Interviewer: The target is the single-stranded DNA-binding protein from Acinetobacter: MANLNRVTVMGVLGRDPETKQFPNGGSITTFSVATSEHWKDKTTGERKQATEWHRITTNNRLAEIASKYLKKGGKVYIEGSLRTRKWKDQSGSDREVTEIKADELQLL

The starting binder is a nanobody, numbered sequentially along its chain: QVQLQESGGGLVQPGGSLRLSCAASGRGFSIFAMGWFRQAPGKGREFVASINGNGGSTDYTDSVKGRFTISRDNAKNTMYLQMNNLKPEDTATYYCARFVIPTRASSEDVVDHWGQGTQVTVSS

Structure prediction before any mutation:
């Protein structure tokens, strides 16, 4: 294979997932997952932390599972791929967001 | 994509033993809780046993407690069901399942991947 797009994250939800149902019977559930790194500042000796928020999208079966079982404060393991959506907002400005489209998840 | 493949089913007399295996492909086997369901002819699938990712917690349906043992070998990406003292009511197709939640799964709605099934027949 000449290319690879694969992401794995494990972390904590900051709020309850949001779900949208489509008229044709499909659904999408979205949520954000925090991952954190911790270290000591080598100059001050203080404990430091950096948090990265990952936007997760789930479709159909996984969306139903996420909607039903994931809650704010829950832990989750995600495998998927990076996807970038682009659009123009009402002011004509270019917007984009990078999300992880989940292929697999495990509540922890 | 994970794929689950069962083996070890067969015909056995009452009181006999079988060991089922479930080989899993894919990454992160040790993260996922897994288990076994079974389906007798004309009935729905029912939960049999579950095991968490590191193997430290197991659960069983009442009718198999003391007779069946679930285990896993994370180095081999394989889960097992040792079935002892088999009874005619254990006759079913046995399915390997991967769960999306870490707690006891008594319902199919928390399974994201199924194996193809292996037949266990207990008959005199």
């Amino acid at each position: 294979m000449a290319n690879l797009n694969r992401v794995t994250v494990m972390g904590v939800l900051g709020r309850d997932p949001e779900t949208k149902q489509f008229p044709n019977g499909g659904s999408i559930t979205t949520f954000s997952v925090a991952t954190s790194e911790h270290w000591k500042d080598k100059t001050t000796g203080e404990r430091k932390q950096a948090t990265e928020w990952h936007r997760i999208t789930t479709n159909n079966r996984l969306a139903e599972i996420a909607s039903k079982y994931l809650k704010k404060g829950g832990k989750v393991y995600i495998e998927g791929s990076l996807r970038t959506r682009k659009w123009k907002d009402q002011s004509g400005s270019d917007r984009e967001v990078t999300e992880i489209k989940a292929d697999e998840l495990q509540l922890l | 994509q994970v794929q689950l493949q069962e083996s070890g089913g067969g015909l056995v007399q009452p009181g006999g033993s079988l060991r089922l295996s479930c080989a899993a492909s894919g990454r992160g086997f040790s993260i996922f809780a897994m288990g076994w369901f079974r389906q007798a002819p004309g009935k729905g699938r029912e939960f049999v046993a579950s095991i968490n990712g590191n193997g430290g917690s197991t659960d069983y349906t009442d009718s198999v407690k003391g007779r069946f043992t679930i285990s896993r070998d994370n180095a081999k990406n394989t889960m097992y069901l040792q079935m002892n003292n088999l009874k005619p009511e254990d006759t079913a197709t046995y399915y390997c399942a991967r769960f999306v939640i870490p707690t006891r799964a008594s319902s199919e709605d928390v399974v994201d991947h199924w194996g193809q099934g292996t037949q266990v027949t207990v008959s005199s």

Where do they meet?

Designer: On a target surface combining helical residues, including Arg61, Leu62, Ile65, Lys68 and Tyr69, with strand residues Tyr77, Glu79 and Asp103 through Leu107. The binder's CDR1 lies against Tyr77 and Gln106, while CDR3 spans helix and strand. All structures and binding effects here come from computational prediction, not laboratory measurement. We compare each mutant with the parent, the best design so far.

Interviewer: In which direction does F99Y, in CDR3, push binding?

Designer: Downward, the prediction says. The binder's Phe99 only grazes the target's Gln106, and with tyrosine there is no reliable pose. The loop may lack room for an added hydroxyl, though the contacts don't establish that.

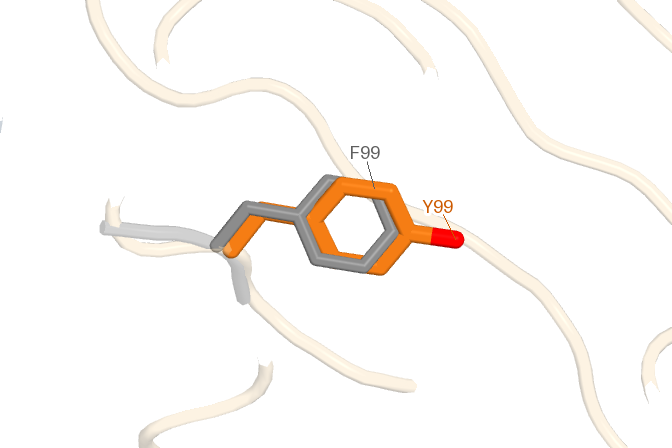
F99Y, with no target residue near enough to draw; close-ups show the old side chain in gray, the new in orange and target residues in blue. Here and below, any dashes link polar atoms that lie close in one sampled model; the description keeps to bonds found in a majority of the models.

Interviewer: Is V100K, next door, likely to harm binding?

Designer: Yes, it is likely harmful. The binder's Val100 rests against the target's Ile65, and its backbone hydrogen-bonds to Gln106 and to the backbone of Leu107. The lysine mutant finds no convincing placement. A long, charged side chain probably suits this hydrophobic spot poorly.

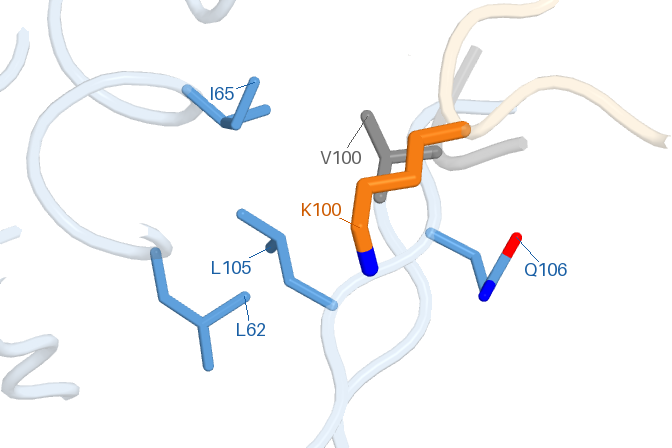
V100K beside target residues Leu62, Ile65, Leu105 and Gln106.

Interviewer: Rank F99L against the parent. Which binds more strongly?

Designer: The mutant, by prediction, so it becomes the parent. Where phenylalanine merely brushes the target's Gln106, Leu99 makes a backbone hydrogen bond to it. Meanwhile the binder's Ile101 gives up its own backbone bond to Gln106, and its Pro102 leaves the target's Leu108. Since leucine helps and tyrosine hurts, I infer that a smaller, nonaromatic side chain lets the loop settle better.

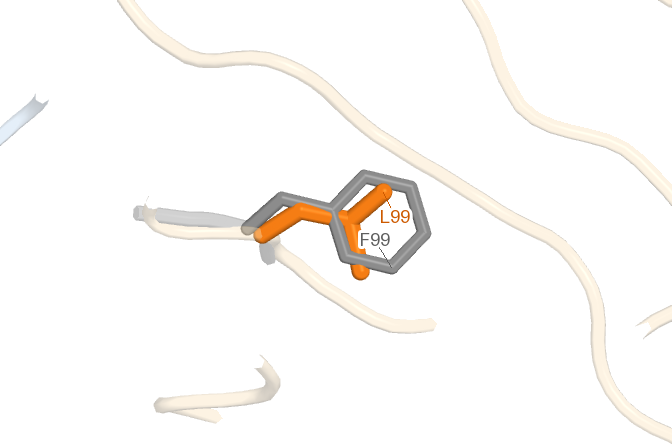
F99L, with no target residue close enough to appear.

Interviewer: Is V100D likely to strengthen binding?

Designer: No, it is predicted to weaken it greatly. Valine's packing against the target's Ile65 and its backbone bonds to the strand give way to no dependable pose. Both charge signs fare badly here, which suggests the cost is taking a charged group out of water and placing it among hydrophobic side chains.

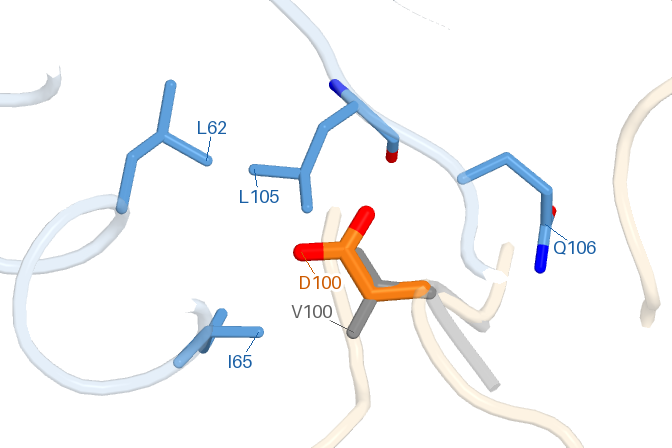
V100D, laid onto the parent's pose, with target residues Leu62, Ile65, Leu105 and Gln106.

Interviewer: Which way does D112H, later in CDR3, move binding?

Designer: Upward in the model, and we carry it forward with Leu99. The binder's Asp112 hardly reaches the target's Arg61, whereas histidine packs against Leu62 and hydrogen-bonds to Glu104. The binder's His113 also engages Glu104, and its Val100 gains contact with the target's Leu105, although its Arg27 loses a salt bridge to Glu79. Replacing a negative charge near Glu104 with a ring that can donate a hydrogen bond plausibly explains the gain.

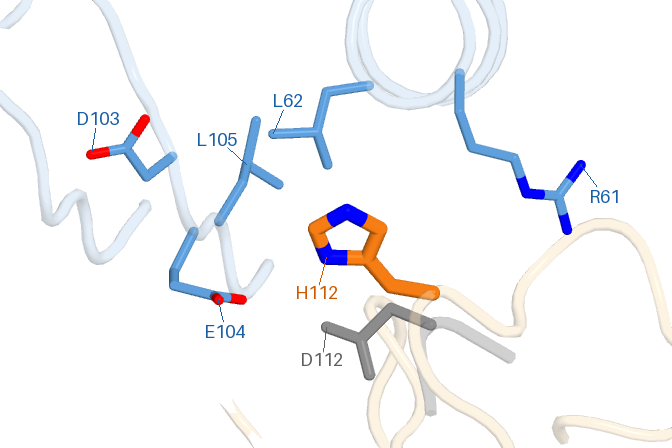
D112H among target residues Arg61, Leu62, Asp103, Glu104 and Leu105.

Interviewer: Would D109S, also in CDR3, be harmful?

Designer: No, it is likely neutral, so the parent stays. The binder's Asp109 hydrogen-bonds to the target's Tyr69 and, through its backbone, to Arg61. Serine only skims Arg61 and Ile65. Those bonds appear dispensable, perhaps because water can satisfy the same polar groups.

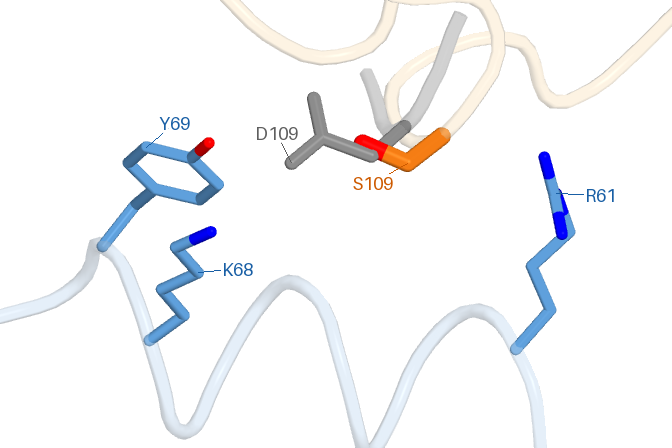
D109S with target residues Arg61, Lys68 and Tyr69.

Interviewer: How does A33P, in CDR1, rank against the parent?

Designer: The parent is predicted to bind far more strongly. The binder's Ala33 makes a backbone hydrogen bond to the target's Gln106, and the proline mutant has no credible pose. Proline lacks an amide hydrogen and restricts the backbone, so it may disrupt that bond or distort the loop.

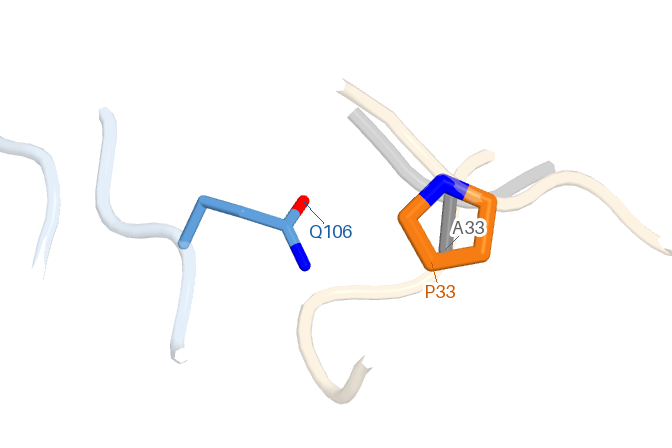
A33P beside the target's Gln106.

Interviewer: Should I31H, in the same loop, strengthen binding?

Designer: No, it is probably neutral, and we keep isoleucine. The binder's Ile31 lies against the target's Tyr77 and Gln106. Histidine retains only Tyr77, while the binder's Phe32 picks up contact with the target's Glu79. Either an aliphatic chain or a ring seems able to cover that tyrosine.

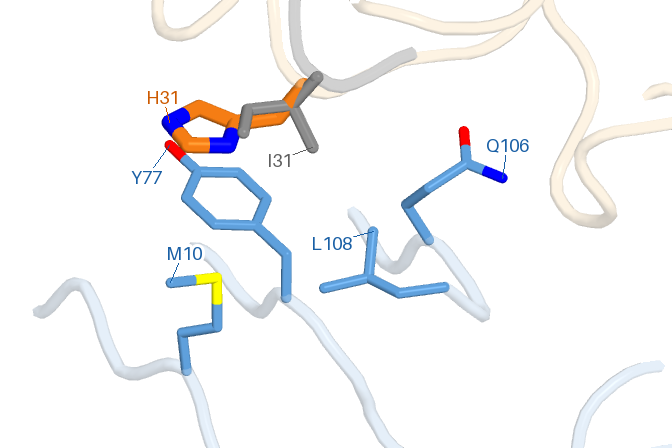
I31H with target residues Met10, Tyr77, Gln106 and Leu108.

Interviewer: Back in CDR3, where does V110A push binding?

Designer: Nowhere; predicted binding stays put, and so does the parent. Valine and alanine both rest on the target's Tyr69, so valine's extra methyl groups apparently contribute little.

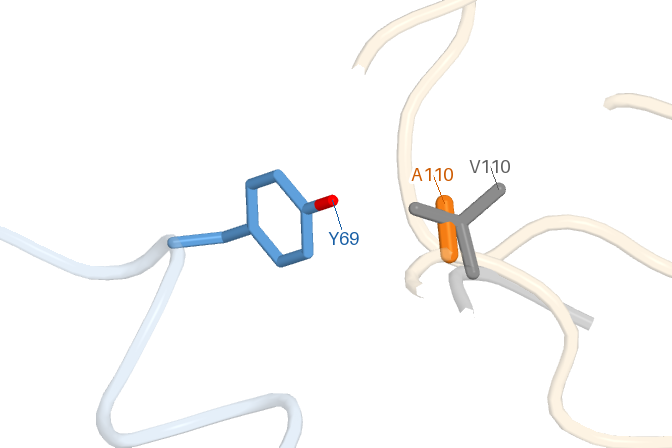
V110A beside the target's Tyr69.

Interviewer: Is F32H, in CDR1, likely to do harm?

Designer: No, it is expected to be neutral, and the parent stands. The binder's Phe32 contacts the target's Tyr77, Glu104 and Gln106. Histidine keeps Tyr77 and Gln106 and adds a hydrogen bond to Gln106, but loses Glu104, while the binder's Pro102 comes off the target's Leu107. The new bond may simply offset the lost packing.

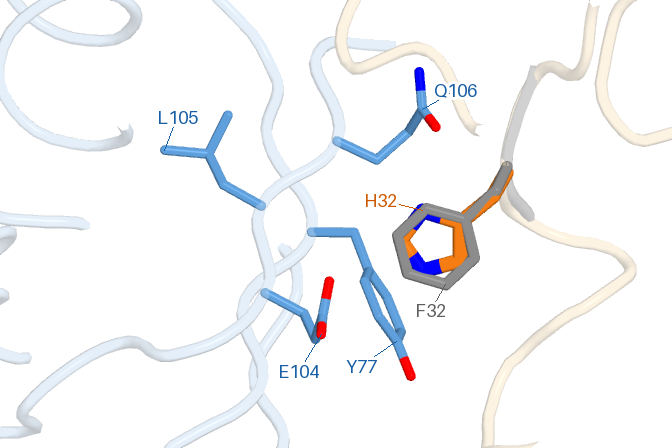
F32H with target residues Tyr77, Glu104, Leu105 and Gln106.

Interviewer: Which binds more strongly, H112R or the parent?

Designer: Neither; they look equivalent in the model, so histidine remains. Arginine still lies against the target's Leu62, replaces the hydrogen bond to Glu104 with a salt bridge, and bonds to the backbone of Asp103. However, the binder's Phe32 loses Glu104 and its Val100 loses Leu105. Both residues offer packing and a donor, which may be what this position needs; a full positive charge brings no evident extra benefit.

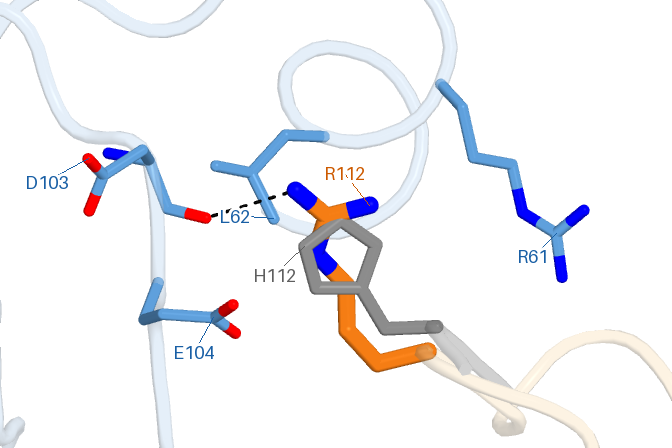
H112R among target residues Arg61, Leu62, Asp103 and Glu104.

Interviewer: Is V111I, just before it, likely to strengthen binding?

Designer: No, it probably weakens it. Both residues make a backbone hydrogen bond to the target's Arg61, but in the mutant the binder's Val100 no longer contacts the target's Leu105. The added bulk may nudge CDR3 out of its best fit.

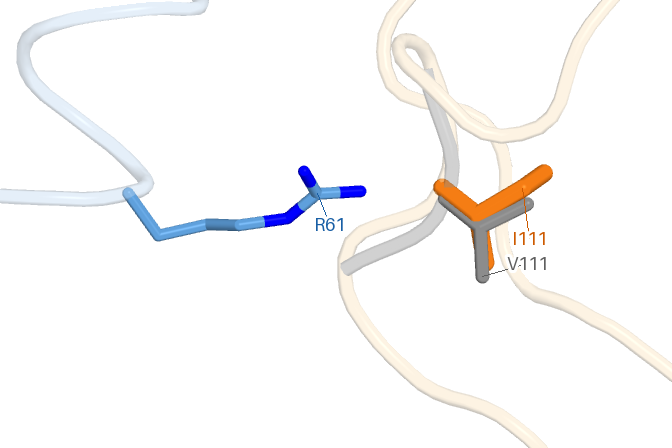
V111I beside the target's Arg61.

Interviewer: And in which direction does V111K push it?

Designer: Sharply downward, as predicted by the model. Valine's backbone bond to the target's Arg61 is replaced by no trustworthy pose at all. Taken with isoleucine, this suggests that larger side chains fit poorly, and lysine's charge near Arg61 could add repulsion.

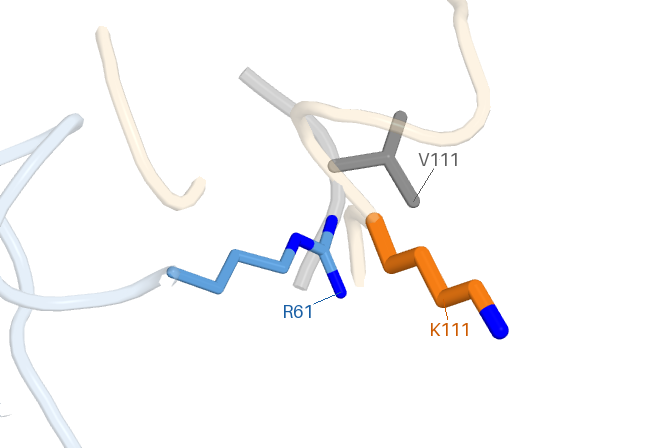
V111K beside the target's Arg61.

Interviewer: Could G28T, in CDR1, hurt binding?

Designer: No, it is likely neutral, and glycine stays. The binder's Gly28 scarcely meets the target's Tyr77 and Glu79, while threonine packs against the first and hydrogen-bonds to the second. The contacts don't explain why that brings no gain.

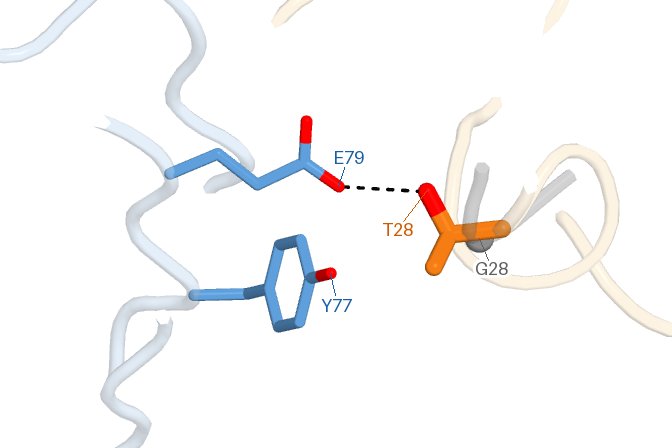
G28T with target residues Tyr77 and Glu79.

Interviewer: Rank I101V, in CDR3, against the parent.

Designer: The mutant appears stronger in the prediction and becomes the parent. The binder's Ile101 packs against the target's Tyr69, whereas valine contacts both Tyr69 and Leu107. The backbone bond from the binder's Leu99 to the target's Gln106, which has faded in the intervening parent, also returns. Removing a methyl group may let the loop sit closer to the strand.

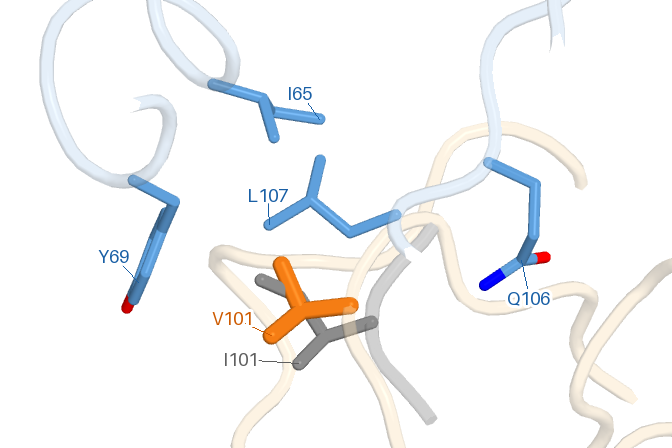
I101V among target residues Ile65, Tyr69, Gln106 and Leu107.

Interviewer: Is D109Y likely to strengthen binding?

Designer: No, it is expected to weaken it. In this parent, the binder's Asp109 forms a salt bridge with the target's Lys68 and both hydrogen-bonds to and packs against Tyr69. Tyrosine makes no lasting contact. The binder's Ala105 gains Tyr69 and its Val110 gains Ile65, but its Leu99 and Glu108 lose backbone bonds to Gln106 and Arg61, respectively. Serine is tolerated in the earlier parent, so I suspect the bulky ring rearranges the loop, and lost charge alone is not the explanation.

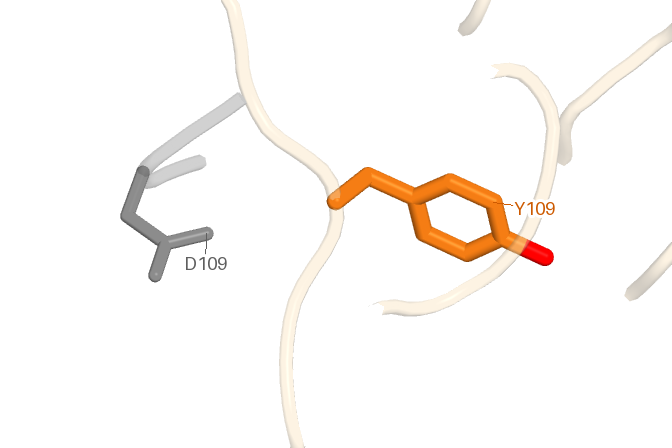
D109Y, with the parent laid onto the new pose and no target residue near enough to draw.

Interviewer: Which design comes out best overall?

Designer: The one carrying F99L, D112H and I101V. It is predicted to bind far better than the start, with moderate confidence in the modelled interface. Its sequence is: QVQLQESGGGLVQPGGSLRLSCAASGRGFSIFAMGWFRQAPGKGREFVASINGNGGSTDYTDSVKGRFTISRDNAKNTMYLQMNNLKPEDTATYYCARLVVPTRASSEDVVHHWGQGTQVTVSS

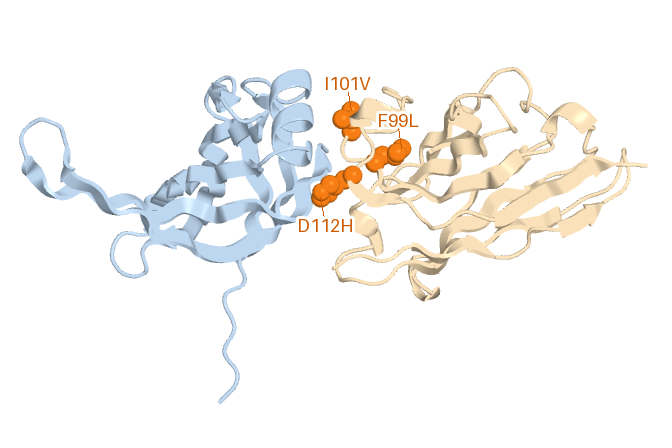
The whole final complex, with the target pale blue, the binder pale orange and side chains that differ from the start as orange spheres.

Interviewer: So what does this target want from a binder?

Designer: The predictions favor a CDR3 that fits closely between helix and strand. Compact hydrophobic residues suit its core: Leu99, Val100 against the target's Ile65 and Leu105, and Val101 against Tyr69 and Leu107. Backbone hydrogen bonds run from the binder's Ala33, Leu99 and Val100 to the target's Gln106, from Val100 to Leu107, and from Val111 to Arg61. Binder position 112 favors histidine or arginine, which can pack on the target's Leu62 and donate to Glu104, an acid also engaged by the binder's Arg98 and His113.

Binder positions 28, 31, 32 and 110 tolerate the changes tried, and 109 accepts a small polar residue. The predictions argue against charge at 100, proline at 33, tyrosine at 99 or 109, and side chains larger than valine at 111.